Designing a minibinder against a HIT domain-containing protein

A glutamate on one loop of this HIT domain-containing protein holds the start of the binder's second helix through backbone hydrogen bonds. Nearby lie a hydrophobic patch and several charged side chains, all within reach of the 68-residue starting design. The structures and binding effects described here may be plausible, but all are computed and none is measured.

Target sequence: MGEATLFERIVEGSLPSHPVARGQGWYAFLDVFPRRPGHTLVVPERGVPRLADLGPEERRLLMDGVAEAQRRLSAVFDTEDFLVLIHDGAGAGQEVPHVHVHVLPRTPGDGGHALPFLWPDSQGGRADDEELAAWSQDLVKA

Starting binder: NRMIEALIDIIERILRSGSTAEYLMSMTMYNVVKVFPELEEAYDNAKSIKEKHKFLRKGLKLLKEEAQ

A model of the two together, with the target as the first chain:
């Protein structure tokens, strides 16, 4: 039995998909459970779960694939606006252990929400400047 | 058949681990229905994690029979 991820099986063609585009090191295909018409997944060919586990070139090629998917989606869905997101790791909601970038076309009135929707109980108020400074100091020297 | 073998492998990993990853399960079930269209109604009715695991066990049995 192979240990390939579901998305590796799609990339290699042993499971079917609805292609958007393919390029060096990446494949873009339609999500069959779309949140919006045109909801696209862009995946690297290599099945690793974490964005940081990709090499720098692999990450660059993946983002080239995202941009190409956006161009093709713009042509079909007549929008220039997208929500682009990654659930990086199981604790962030990743269910297939293979990096995948969600590309969702957005239009006025489409029922989608911005970042506050992910934490509906967060009010998004002004942060404490001293706390931000402390975090920034730790993060910059990390 | 590469599709059948791929689905068997994926389902066995899901069931062995007791996965609750609903998207992974739903994607897998979607592909099982492509092999066995008669499972469409069962697919539509499998809402809970428990029902999805039940669907996958049934699908696994049929896939293994088809592979022989």
């Amino acid at each position: 039995m192979g240990e390939a991820t579901l998305f590796e099986r799609i990339v290699e063609g042993s499971l079917p998909s609805h292609p958007v585009a393919r390029g060096q090191g990446w494949y873009a295909f339609l999500d069959v459970f779309p949140r919006r018409p045109g909801h696209t997944l862009v995946v690297p060919e290599r099945g690793v779960p974490r964005l940081a586990d990709l090499g720098p070139e692999e990450r660059r090629l993946l983002m080239d694939g995202v941009a190409e998917a956006q161009r093709r989606l713009s042509a079909v869905f007549d929008t220039e606006d997208f929500l682009v997101l990654i659930h990086d790791g199981a604790g962030a909601g990743q269910e297939v252990p293979h990096v995948h970038v969600h590309v969702l076309p957005r239009t006025p009135g489409d029922g989608g929400h911005a970042l506050p929707f992910l934490w509906p109980d967060s009010q998004g108020g002004r942060a404490d400047d001293e706390e931000l400074a402390a975090w920034s100091q730790d993060l910059v020297k990390a | 058949n590469r599709m059948i073998e791929a689905l068997i492998d994926i389902i066995e990993r899901i069931l062995r681990s007791g996965s609750t990853a609903e998207y992974l399960m739903s994607m897998t079930m979607y592909n099982v229905v492509k092999v066995f269209p008669e499972l469409e109604e069962a697919y539509d009715n499998a809402k809970s994690i428990k029902e999805k695991h039940k669907f996958l066990r049934k699908g696994l049995k049929l896939l293994k029979e088809e592979a022989q």

Each step applies swaps to the parent sequence, the best binder so far, and is judged against it. Swaps always belong to the binder, and target residues are labeled as such.

The first step is R13Q+A21V. R13, in helix 1, forms a salt bridge with target E3 and a hydrogen bond to the target A4 backbone, while loop residue A21 rests against target E95. The pair ranks worse. Q13 merely touches target E3, and binder E22 and Y23 lose their backbone hydrogen bonds to target E95, perhaps because branched valine disturbs the loop.

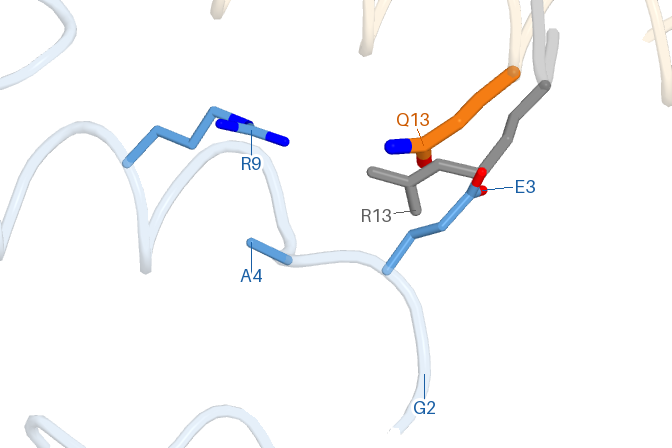
R13Q is shown near target E3, A4 and R9, with the old side chain gray, the new one orange and target residues blue. These views use one predicted model apiece and draw its polar contacts as dashes; the discussion ignores those that don't recur across predictions.

M27T+N31V changes helix 2, where M27 lies across target L6, V32 and F33, and N31 grazes target L15 and P16. Predicted affinity is lower. T27 reaches only target L6 and V31 only target P16, so losing methionine's long hydrophobic reach is a likely cost.

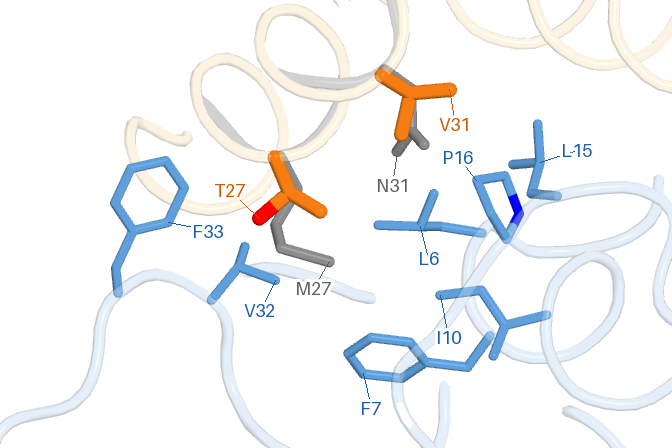
M27T and N31V are shown with target L6, L15, P16, V32 and F33.

R13Q+S26K again replaces the arginine paired with target E3, along with a helix 2 serine touching target F33. Predicted binding is improved, and both swaps enter the parent sequence. Q13 keeps the bond to the target A4 backbone, and K26 lies against target F33, where its long aliphatic stem may cover the ring better. Neither swap can be credited alone.

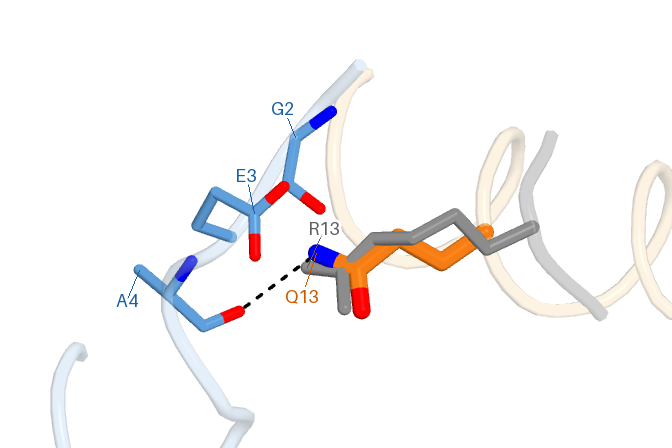
R13Q is shown beside target E3 and A4.

In A21S+N31Y, the alanine sits against target E95 and the asparagine only brushes target P16. This step is computed to be favorable, and both swaps are carried forward. S21 hydrogen-bonds to the target E95 backbone. Y31 spreads over target L6, I10, L15 and P16 and bonds to that proline's backbone. Both plausibly help, with tyrosine covering a greasy patch that asparagine left open.

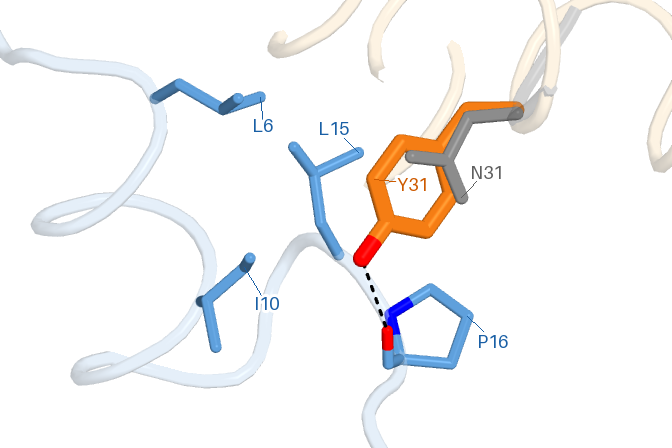
N31Y is shown among target L6, I10, L15 and P16.

R2E+Y31V replaces that tyrosine and R2, which touches target S14 and hydrogen-bonds to the target E12 backbone. The result ranks worse. V31 retains only target P16, and E2 brings negative charge close to target E12. Lost packing and repulsion could both contribute.

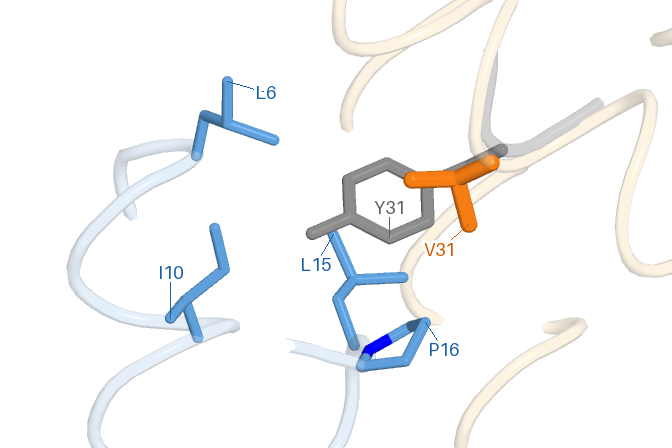
Y31V is shown with target L6, I10, L15 and P16.

M3R+Y31V alters two residues that meet target P16, with Y31 also covering the adjoining patch. Predicted affinity is far lower. Both new side chains still touch the proline, but the tyrosine's other contacts vanish. The drop exceeds that of the previous step, suggesting that arginine is a poor fit at position 3.

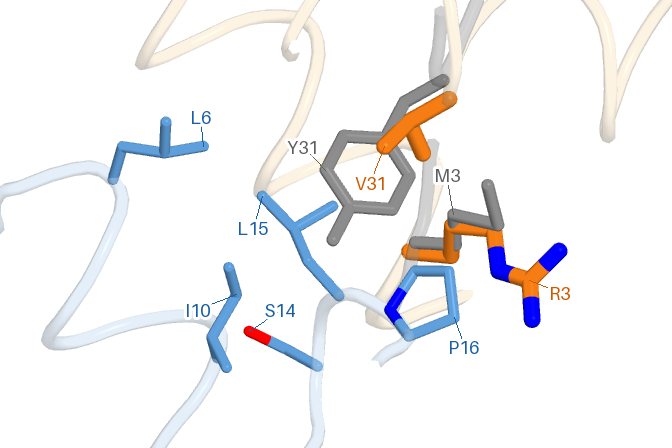
Y31V and M3R are shown near target L6, I10, S14, L15 and P16.

Next comes Q13I+Y31A, where the glutamine contacts target E3 and A4 and the tyrosine fills the patch around target L15. Predicted binding is greatly reduced. I13 finds no stable partner and A31 scarcely reaches target L15, so the binder probably pays for losing hydrogen bonds and packing at once.

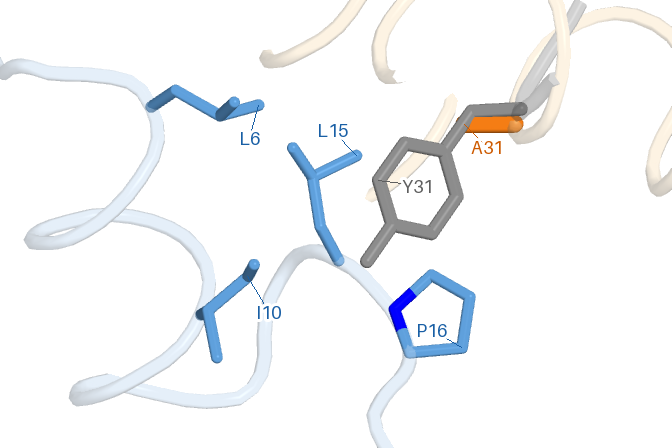
Y31A is shown facing target L6, I10, L15 and P16.

Q13E+E22K replaces the glutamine bonded to the target A4 backbone and a glutamate at the fringe of target E95. It is computed to be unfavorable. K22 gains a backbone bond to target E95, but E13 loses contact. Glutamate lacks glutamine's hydrogen-bond donor and may be repelled by target E3.

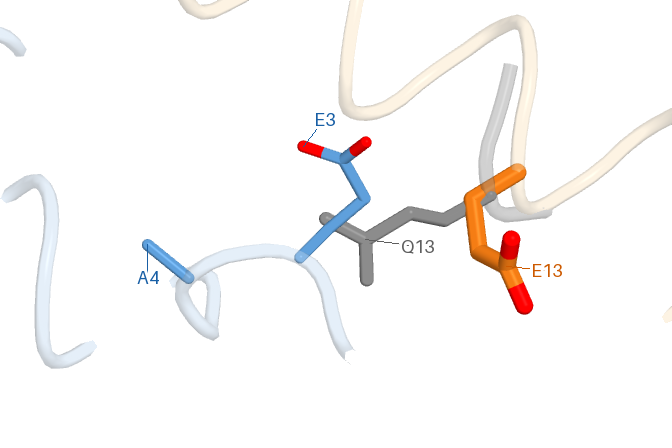
Q13E is shown near target E3 and A4.

With D9W+Y30W, the outgoing aspartate forms a salt bridge with target R9 despite lying near target E3, and the tyrosine leans on target V32. The design ranks far worse. W30 keeps that contact, while W9 settles against target G2, E3 and A4. Its salt bridge is gone, as are the contacts of binder Q13 and a salt bridge between binder R16 and target E3. The bulky ring seems to displace this polar network.

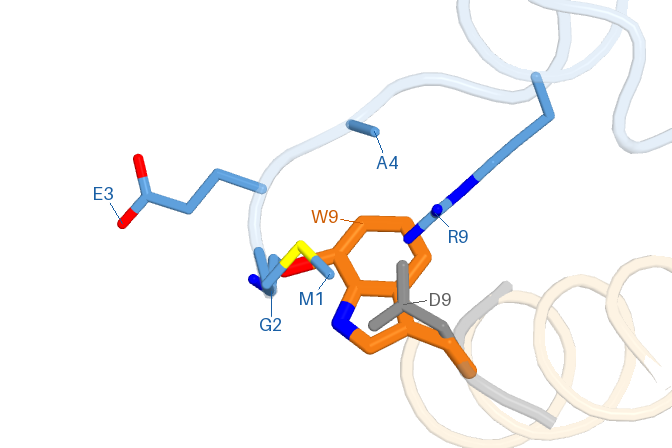
D9W is shown with target G2, E3, A4 and R9.

I10N+E22H changes an isoleucine lying against target R9 and the glutamate that skims target E95. Predicted affinity falls. Both replacements keep similar contacts, but binder A6 loses target R9 and binder Y31 loses target L6. A polar residue at position 10 may loosen the surrounding packing.

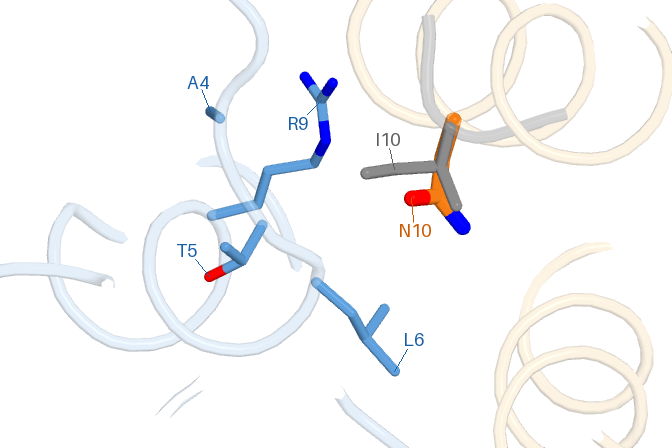
I10N is shown near target A4, T5, L6 and R9.

In M3T+S21V, the methionine touches target P16 and the serine bonds to the target E95 backbone. This ranks worse. T3 trades the proline contact for a bond to the target S14 backbone, and V21 touches target E95 without bonding to it. Either loss could be responsible.

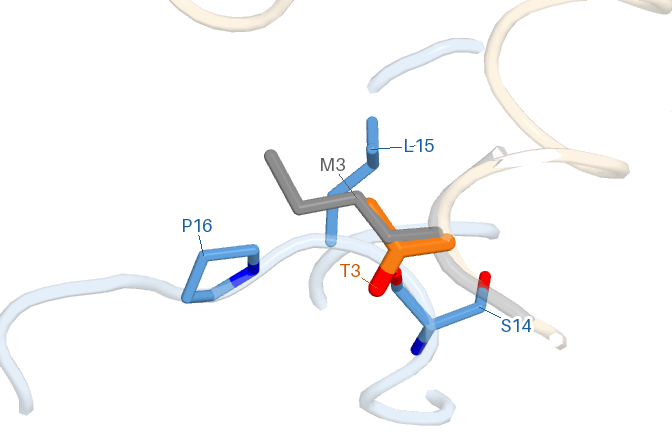
M3T is shown beside target S14, L15 and P16.

R2L+Y31R exchanges the arginine bonded to target E12 and the tyrosine on the hydrophobic patch. Predicted binding drops sharply. L2 keeps only target S14. R31 preserves contact with target L15 and P16, including the backbone bond, but misses target L6 and I10. That bond apparently cannot substitute for the ring's coverage.

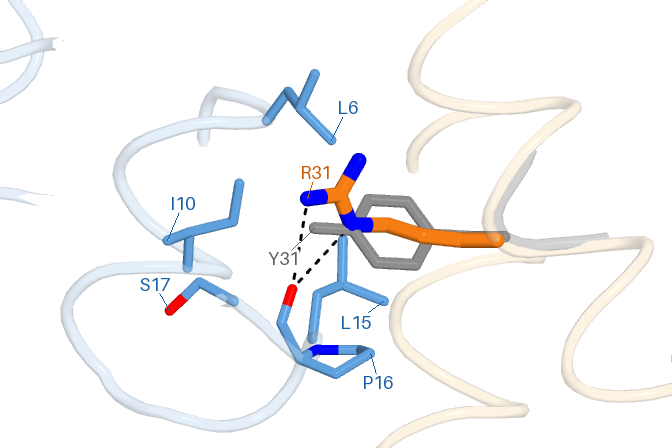
Y31R is shown with target L6, I10, L15 and P16.

R2S+Y43K changes the same arginine, beside target E12 and S14, and a helix 3 tyrosine that grazes target F33. Predicted binding is essentially unchanged, so the parent sequence stays. S2 hardly reaches target S14 and K43 has no lasting contact, suggesting that both positions are peripheral.

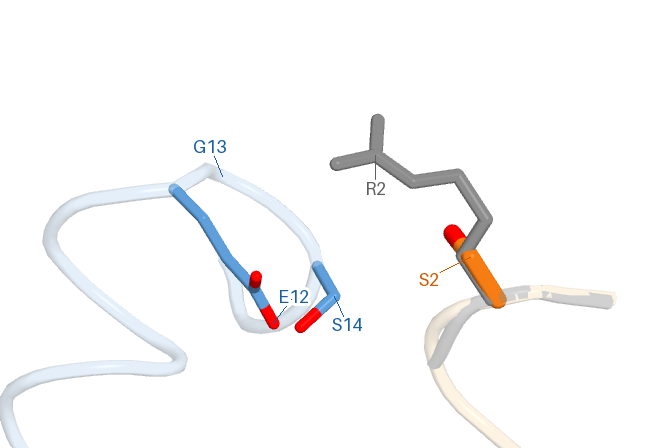
R2S is shown near target E12, G13 and S14.

R2K+L39F pairs another swap of the arginine at target E12 and S14 with one at a helix 3 leucine that has no steady target partner. It ranks about the same and is not adopted. K2 touches only target S14, and F39 stays off the interface. The bond to target E12 again looks dispensable.

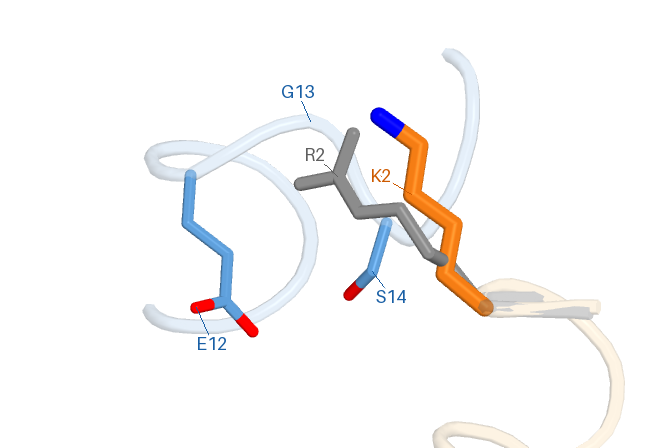
R2K is shown near target E12, G13 and S14.

For A6L+K26I, the alanine nestles against target R9 and L15, and the lysine against target F33. The pair is computed to be strongly unfavorable. The binder cannot be placed reliably, so contacts offer no explanation. Leucine might simply be too large for the alanine's space.

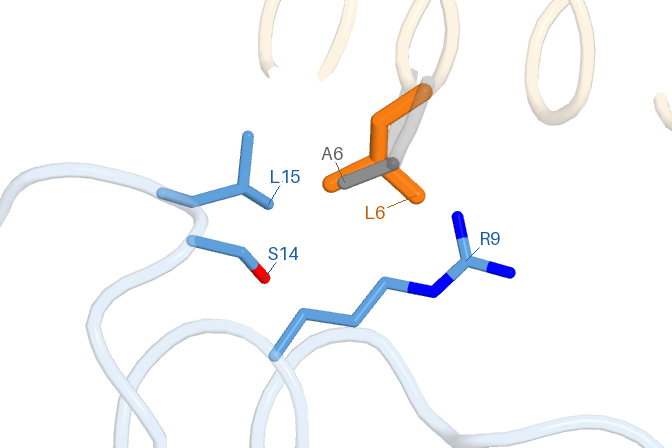
A6L is shown with target R9, S14 and L15.

Q13N+S21V replaces residues that bond to the backbone of target A4 and E95, respectively. Predicted affinity is much lower. N13, a carbon shorter than glutamine, loses contact, and V21 has no hydroxyl to offer. Losing both polar anchors is the likely cause.

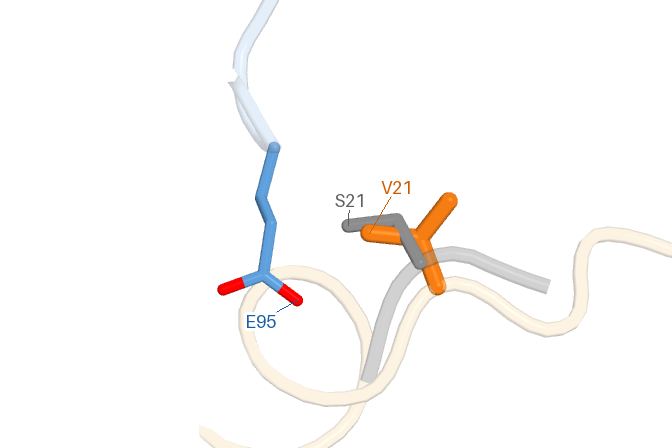
S21V is shown beside target E95.

Y23L+Y31I changes two helix 2 tyrosines. Y23 hydrogen-bonds to target D31 and lies among target F33, E95 and V96, while Y31 covers the patch around target L15. The design ranks worse. L23 retains only target E95, and I31 only target L15 and P16. Aliphatic side chains seem unable to match the rings' reach.

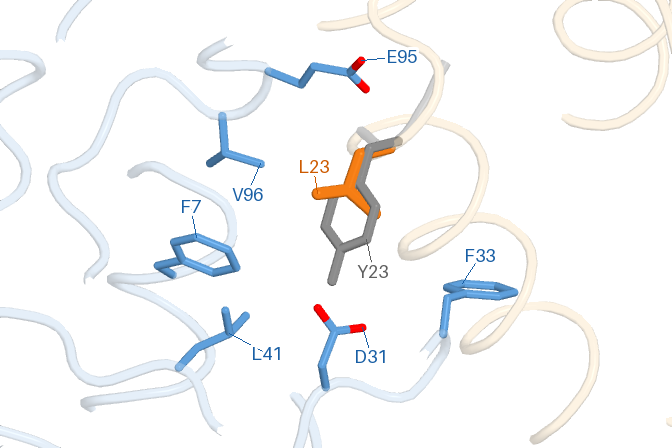
Y23L is shown with target D31, F33, E95 and V96.

In L7V+Q13F, the leucine rests on target L15 and the glutamine meets target E3 and A4. Predicted binding is reduced. V7 only skims target L15, and F13 makes no stable contact. Valine is probably too short, and phenylalanine cannot donate the hydrogen bond.

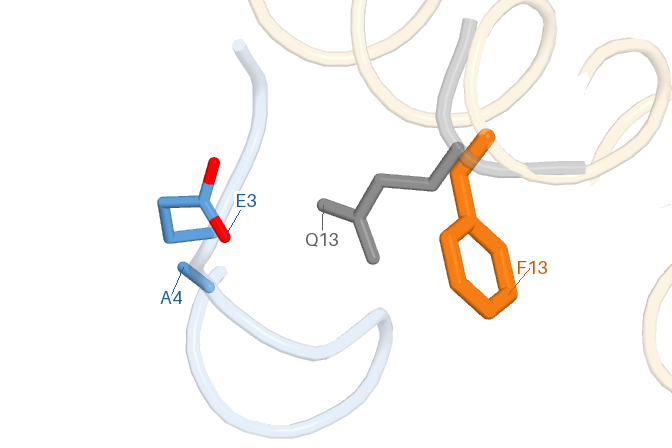
Q13F is shown near target E3 and A4.

R16F+Y23F alters the arginine paired with target E3 and the tyrosine bonded to target D31. It is computed to be unfavorable. F16 leaves the interface, while F23 keeps most of the ring's packing and adds target F7 but loses target D31. Either missing polar interaction could explain the result.

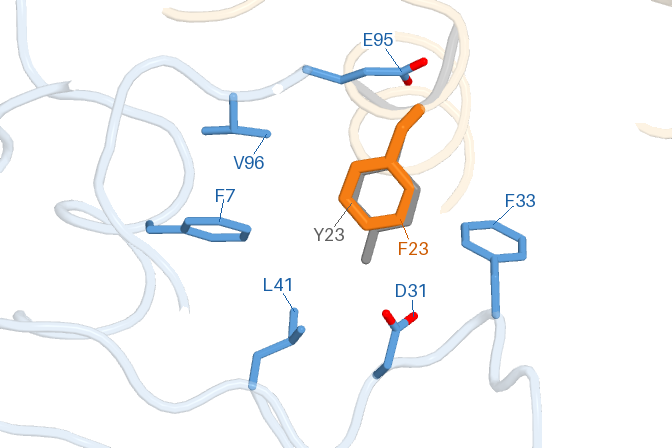
Y23F is shown with target F7, D31, F33, E95 and V96.

The best design carries R13Q+A21S+S26K+N31Y. It ranks far better than the start, and its interface is predicted with confidence.

Best binder: NRMIEALIDIIEQILRSGSTSEYLMKMTMYYVVKVFPELEEAYDNAKSIKEKHKFLRKGLKLLKEEAQ

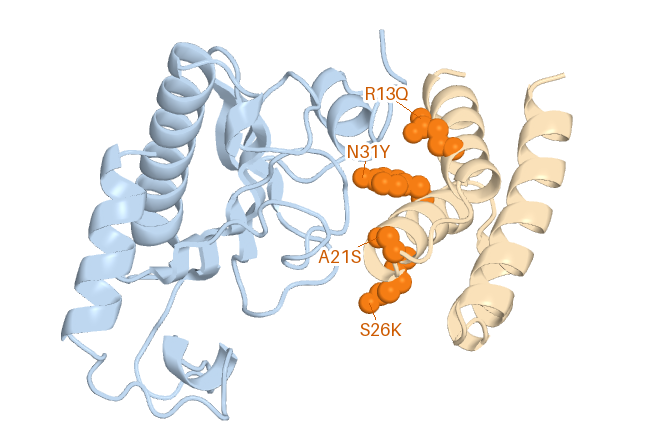
The whole complex shows the target in pale blue and the binder in pale orange, with changed side chains as orange spheres.

Because swaps came in pairs, preferences at single positions remain inferences. The predictions most consistently favor tyrosine at binder position 31, covering target L6, I10, L15 and P16. They also favor Y23 reaching target D31, F33 and E95, with M27 and K26 lying against target F33. Around this core, they favor serine at binder position 21 and glutamine at 13 for bonds to the target backbone, and D9 and R16 for salt bridges to target R9 and E3. Helix 1 appears to need a small A6 and hydrophobic M3, L7 and I10, whereas positions 2, 39 and 43 tolerate some change. The predictions argue against replacing either key tyrosine, putting valine at 21, adding bulk at 6 or 9, or placing acidic side chains beside the target's glutamates.